The starting design is a 67-residue minibinder that lays two helices against the ascorbate-specific IIA component of the PTS system from Spiroplasma clarkii. All structures here are computed, so every effect on binding is a prediction rather than a measurement.

Target sequence: MKLICKKYAVYLDNDSDDWIKNLKLGIKPLIADGVIDELWIEKLIQTTNKLGPYFVFSDLLAMPHISPDSSTKKLATGFIYCKKPLKFFGNGYEKTCQIIVPLVTTDANSHMELLAQLVSLWNDQDFIKKLTSISDQKSFDSFVAGVENES

Starting design: MFLFGFSPKDRRRRRRDRRFLKFLEKGLKEYLEENSGSDDSESPYEFIQKIEVLFYTDEFEEFLKKQ

This is the structural model for those sequences.
Amino acid sequence: MKLICKKYAVYLDNDSDDWIKNLKLGIKPLIADGVIDELWIEKLIQTTNKLGPYFVFSDLLAMPHISPDSSTKKLATGFIYCKKPLKFFGNGYEKTCQIIVPLVTTDANSHMELLAQLVSLWNDQDFIKKLTSISDQKSFDSFVAGVENES
Amino acid sequence: MFLFGFSPKDRRRRRRDRRFLKFLEKGLKEYLEENSGSDDSESPYEFIQKIEVLFYTDEFEEFLKKQ
């Protein structure tokens, strides 16, 4: 329930499959609340160019994260749902994913704990069933409200 | 909503992805139970990042056989 917070949840009715463009749109609430700054995505892009799309785990979960530094200011997770799947490029590889969950952490223990909780959630078949039922802004809003209340 | 396809290739990829997510869940829970206190020799970020790279490059299964 702290894993998916309404404040950082964004539904994108996207025309583009460009992951950088859509990520920039989806992280605006995180930037506005001082969780990250604009250097965060630049560092993510640099890491992705070097290592490839390491944070894409499935067609339903991409979890951008970097080692904590001055651009990672508060502990939080975002939840960005794109109507159309995005393409992620790096190091000569391409992956496709519809959902971006930025993982912003300030220390290693919190990072591993949140990562474990998010992975456990995406391994839950009931959660996945609800997640894949999202089809528009209204169903997204209902999903987020339901998940947040189950804290 | 309409996601990717339901081809045999898509099903194989999804099975591989599910196996990785279960492996990652188990490994993270074990790490957290051990509650490492060492500051001088390892970075959990670097270790996890190596596992993530092995997964997306399809080297993950071979890595597991060597363990």

The binder's first helix runs over target F57 and the helical surface from M112 to N123. Its second reaches from target A108 to the loop around Y54. Each candidate is made from, and compared with, the best design so far, called the reference.

## Candidate 1

M1T changes a terminal residue that only grazes the target, and L21N replaces a leucine resting on target F57 and V119. The modelled interface holds about steady, and neither mutation is kept. N21 gives up that packing but hydrogen-bonds to the target's F57 backbone, which may compensate.

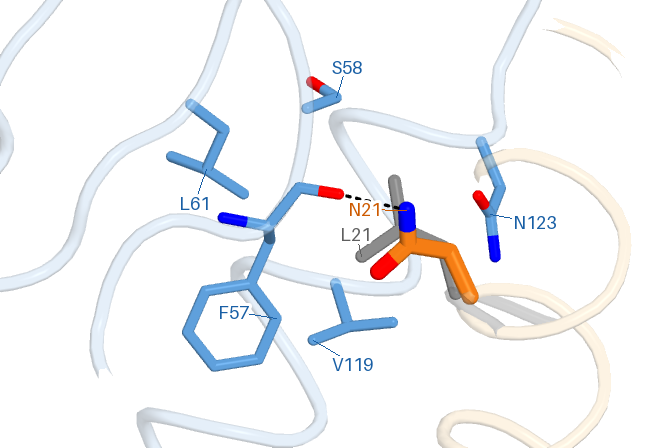
L21N near target F57, V119 and N123, with the old side chain gray, the new one orange and target residues blue. These views use one predicted model apiece and draw its polar contacts as dashes; the text counts only contacts that most of the models share.

## Candidate 2

D17R and K22Q alter residues touching target S58 and N123. Y45E replaces a ring that sits among target P68, A108 and H111 and hydrogen-bonds to T105 and the D107 backbone. This candidate is expected to be a much weaker binder. No reliable pose emerges, though a charge may be unwelcome in the tyrosine's niche.

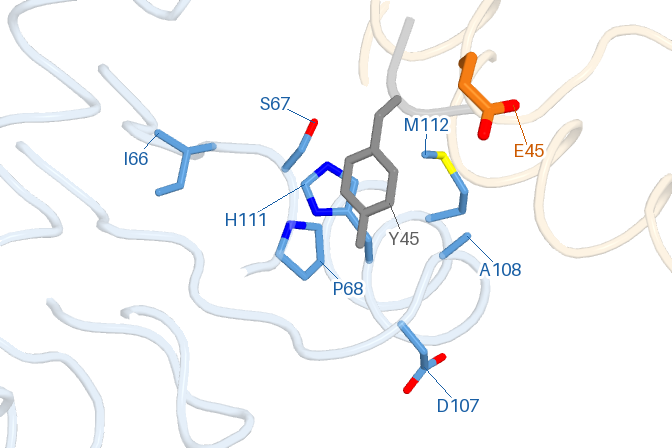
Y45E overlaid on the reference pose, near target P68, A108 and H111.

## Candidate 3

Y45A truncates the same tyrosine, while D17Y and F20H change residues lying against target S58 and F57. The modelled interface deteriorates sharply, leaving the binder's placement uncertain. Losing hydrophobic surface on both helices is a plausible cause.

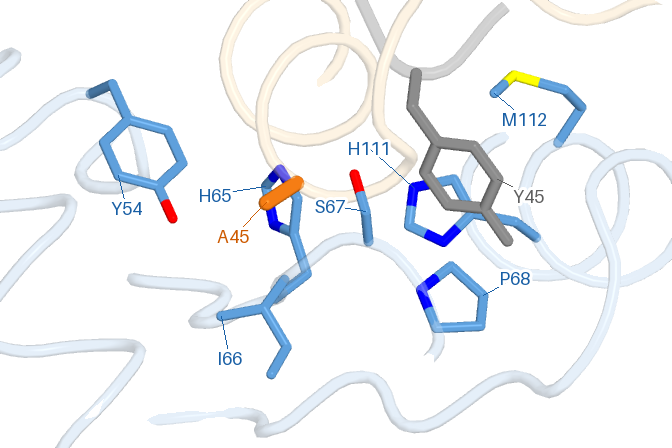
Y45A overlaid on the reference pose, near target P68, H111 and M112.

## Candidate 4

M1F changes the loosely engaged terminus, and R13Y replaces an arginine paired with target D59. The result is expected to be a weaker binder. F1 finds no lasting partner, Y13 only brushes target K95, and binder F4 loses its packing. The missing salt bridge may matter, but so may the disturbed terminal loop.

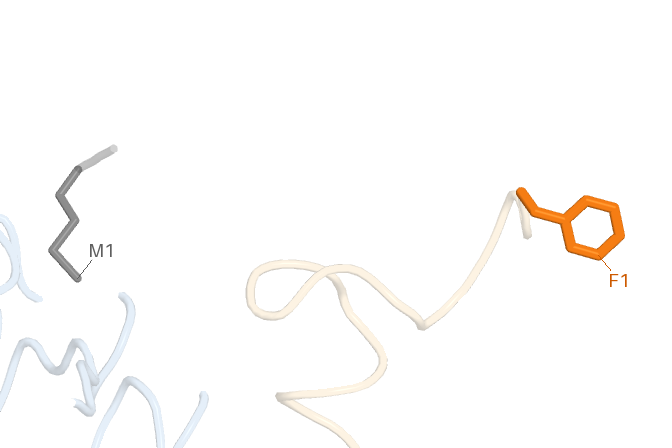
M1F, with the reference overlaid on the new pose and no target residue near enough to draw.

## Candidate 5

L3F alters a residue skimming target Q98, and F20Y adds a hydroxyl beside target F57. E52D shortens a glutamate that lies on target Y54 and F57 and hydrogen-bonds to H65. The modelled interface deteriorates greatly. Y20 keeps its contact, but D52 retains only target Y54, and binder F4 loses its packing. Aspartate is probably too short to span this site.

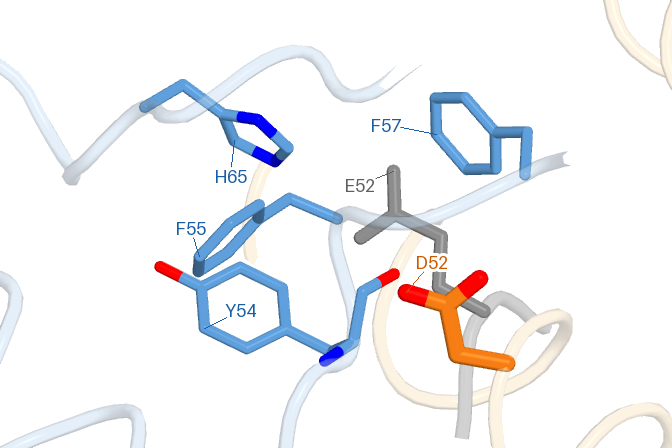
E52D beside target Y54, F57 and H65.

## Candidate 6

L28G removes a side chain seated on target M112, L115 and A116. With it come L3Y, near target Q98, and F55M, which replaces a ring on target F57. A far weaker binder is expected, with no dependable pose. Glycine could both leave a gap and destabilize the first helix.

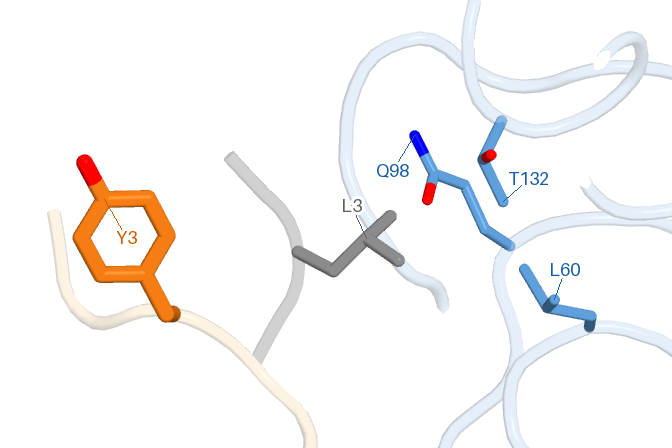
L3Y overlaid on the reference pose, near target L60, Q98 and T132.

## Candidate 7

F4L changes a residue touching target D59, P85 and T96, and R14I removes a salt bridge to that aspartate. L24Q replaces a leucine on target F57 and V119. The modelled interface deteriorates. The binder shifts, bringing I14 onto target L60 and I128 and the L4 backbone into a hydrogen bond with target Q125. Q24 hardly engages, so these gains apparently cannot replace the lost packing and charge pair.

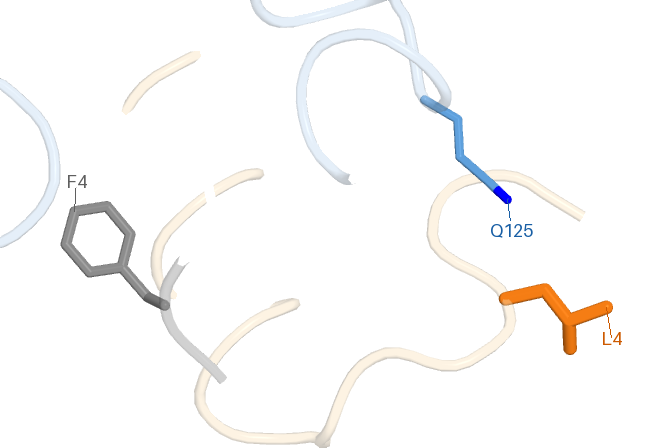
F4L near target Q125, with the reference overlaid on the new pose.

## Candidate 8

D17F and T57A alter contacts with target S58 and Y93, while Y45R puts arginine in the niche by target A108 and H111. This is expected to be a much weaker binder. Without a trustworthy pose the cause is open, though burying a charge at binder position 45 could again be costly.

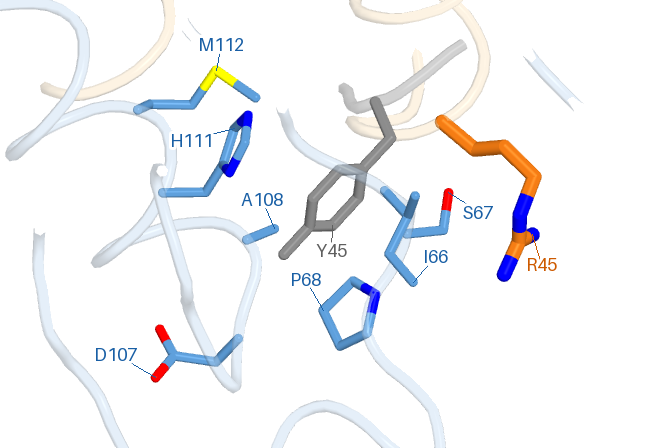
Y45R overlaid on the reference pose, near target P68, A108 and H111.

## Candidate 9

F20H and L21M change two neighbours of target F57, and L28F enlarges the leucine on target M112, L115 and A116. The modelled interface deteriorates severely, and no clear binding mode remains. A ring at 28 may crowd the target helix, and histidine at 20 offers a less hydrophobic face.

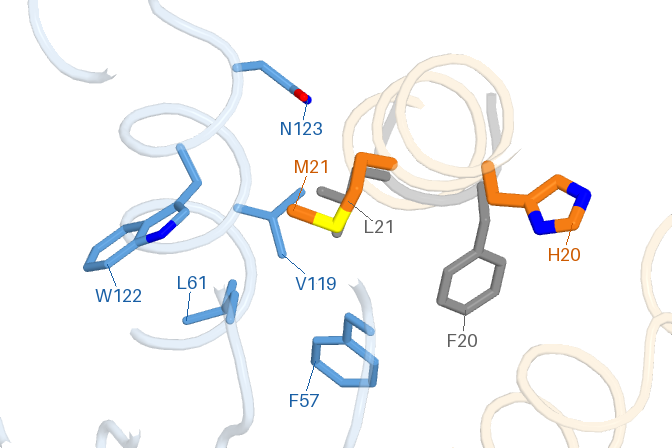
L21M and F20H near target F57, V119 and W122.

## Candidate 10

F20N takes a ring off target F57, and E25M replaces a glutamate hydrogen-bonded to target S120 and N123. The pair is expected to give a weaker binder. In a shifted pose, N20 has no stable partner and M25 lies on target L115, A116 and V119. That packing seems a poor trade for the ring and hydrogen bonds.

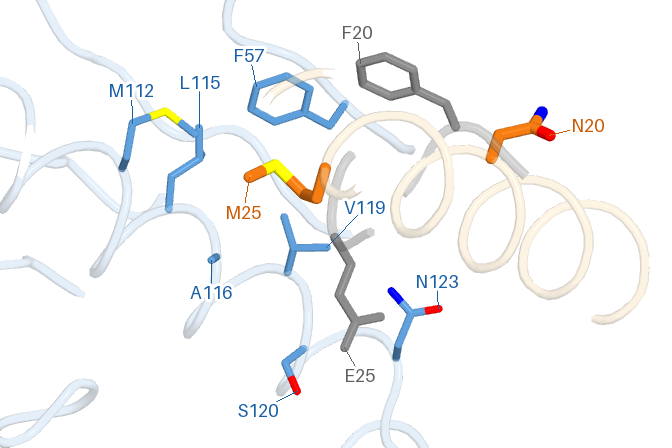
E25M and F20N near target F57, V119, S120 and N123.

## Candidate 11

R14K changes a partner of target D59, while L28Y and I48L reshape two side chains on target M112 and L115. The modelled interface deteriorates badly, with no convincing placement. Two mutations are conservative, so suspicion falls on the bulky Y28, although it is not tested alone.

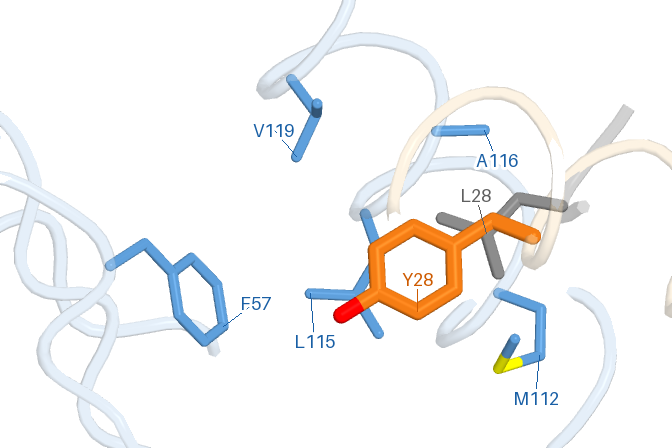
L28Y near target M112, L115 and A116.

## Candidate 12

L24M and L28N replace leucines facing the target helix, and E52D again shortens the partner of target H65. A much weaker binder is expected. There is no reliable pose to inspect, but a polar residue at 28 and a short one at 52 could each contribute.

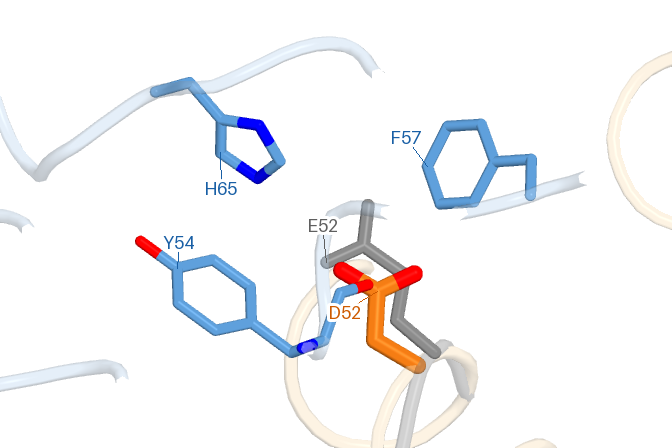
E52D with target Y54, F57 and H65.

## Candidate 13

Y45M replaces the tyrosine hydrogen-bonded to target T105 and D107, and F55H changes a ring resting on target F57. The modelled interface improves greatly, and this becomes the reference. M45 nestles against target P68, A108, H111 and M112. H55 still touches target F57 and adds a hydrogen bond to its backbone. A flexible hydrophobic fit, the new bond, or both may explain the gain.

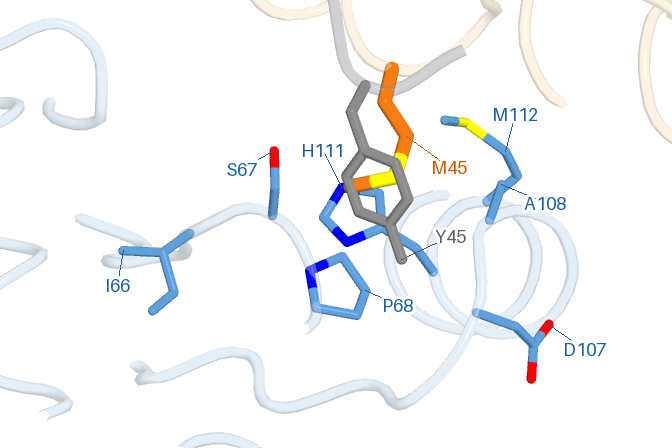
Y45M among target P68, A108, H111 and M112.

## Candidate 14

E52Q neutralizes the glutamate by target H65. Y56A removes a ring that covers target L51 to Y54, Y93 and K95 and hydrogen-bonds to N91. The modelled interface is about as good as before, so the reference stays. A56 makes only glancing contact, but Q52 hydrogen-bonds to the target's Y54 backbone and binder D58 pairs with target K95, perhaps offsetting the loss.

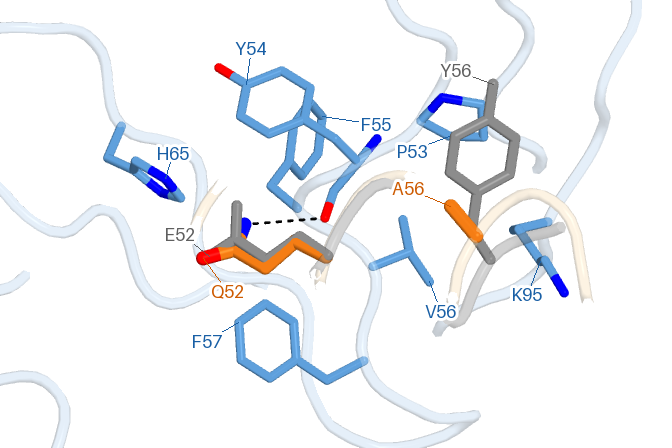
Y56A and E52Q near target Y54, F57 and K95.

## Candidate 15

R13F removes a salt bridge to target D59, F20Y modifies a ring on target F57, and L21A trims a leucine on target F57 and V119. This candidate is expected to be a far weaker binder. Its placement is unresolved, but losing a charge pair and packing together may loosen the first helix.

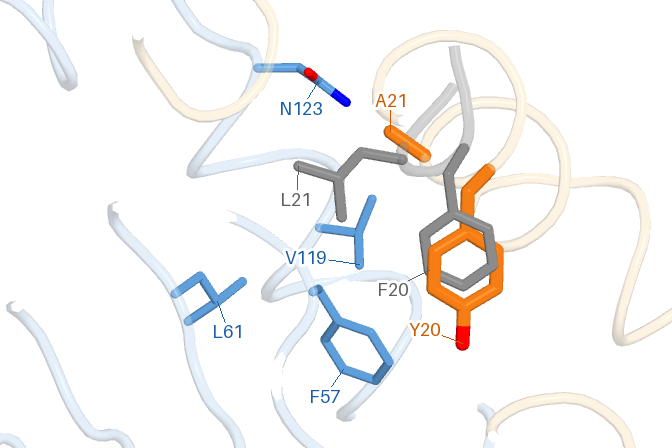
L21A and F20Y near target F57, L61 and V119.

## Candidate 16

E52M replaces the partner of target H65, Y56A again removes the broadly engaged ring, and F63Y alters a third-helix residue without a regular target contact. The modelled interface neither improves nor deteriorates appreciably, and the mutations are dropped. M52 lies against target Y54, F57 and H65, while A56 scarcely reaches the surface. Binder V53 gains contact with target L51, which may help compensate.

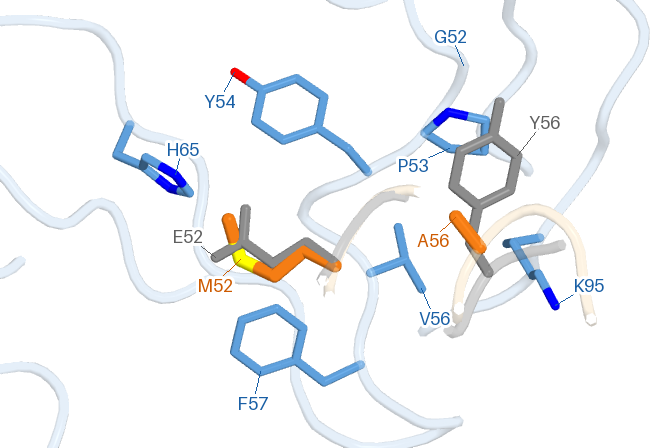
Y56A and E52M near target Y54, F57 and H65.

## Candidate 17

K9A changes a residue with no lasting target contact, and K22R one touching target N123. E52Q revisits the glutamate by target H65, this time with binder Y56 intact. The modelled interface improves, and all three mutations are kept. Q52 stays on target Y54 and F57 and trades the H65 hydrogen bond for one to the Y54 backbone. A9 remains unengaged and R22 only brushes target N123, so Q52 is a plausible, unproven source of the gain.

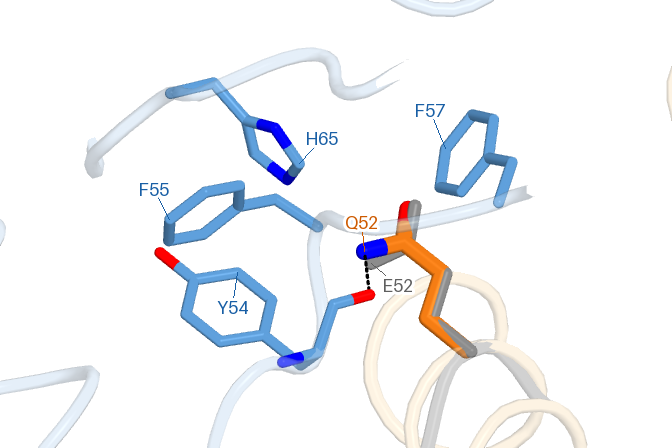
E52Q beside target Y54, F57 and H65.

## What the target wants

Candidate 17 is the best design overall. It carries K9A, K22R, Y45M, E52Q and F55H and is expected to be a much stronger binder than the start.

Final design: MFLFGFSPADRRRRRRDRRFLRFLEKGLKEYLEENSGSDDSESPMEFIQKIQVLHYTDEFEEFLKKQ

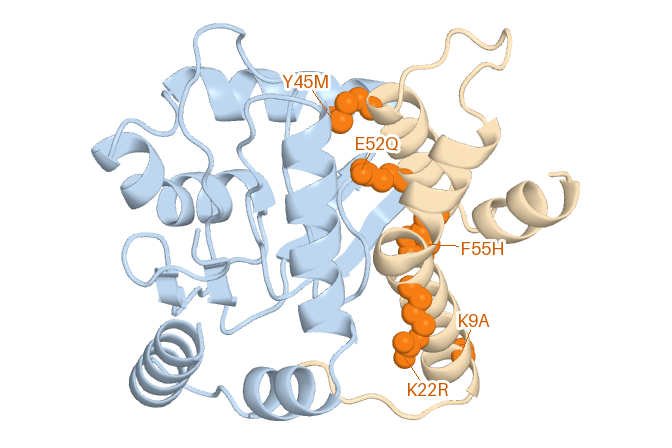
The final complex, with the target pale blue, the binder pale orange and side chains that differ from the start as orange spheres.

The predictions favor hydrophobic cover for target F57 and the M112 to V119 surface, supplied by binder F20, L21, L24, P44 and I48, although position 21 tolerates asparagine. Around this patch, binder R13 and R14 pair with target D59, and binder E25 hydrogen-bonds to target S120 and N123.

On the second helix, they favor methionine at 45, with glutamine at 52 and histidine at 55 that both pack and hydrogen-bond to the target's loop backbone. Binder Y56 touches a broad area, yet appears replaceable when position 52 changes too.

They disfavor designs with a charge or alanine at binder position 45, aspartate at 52, or no arginine at 13 or 14. Every candidate replacing binder F20 or L28 also fares worse, even though L28 is not among the final design's main contacts. Because mutations always come in groups, each of these preferences remains an inference.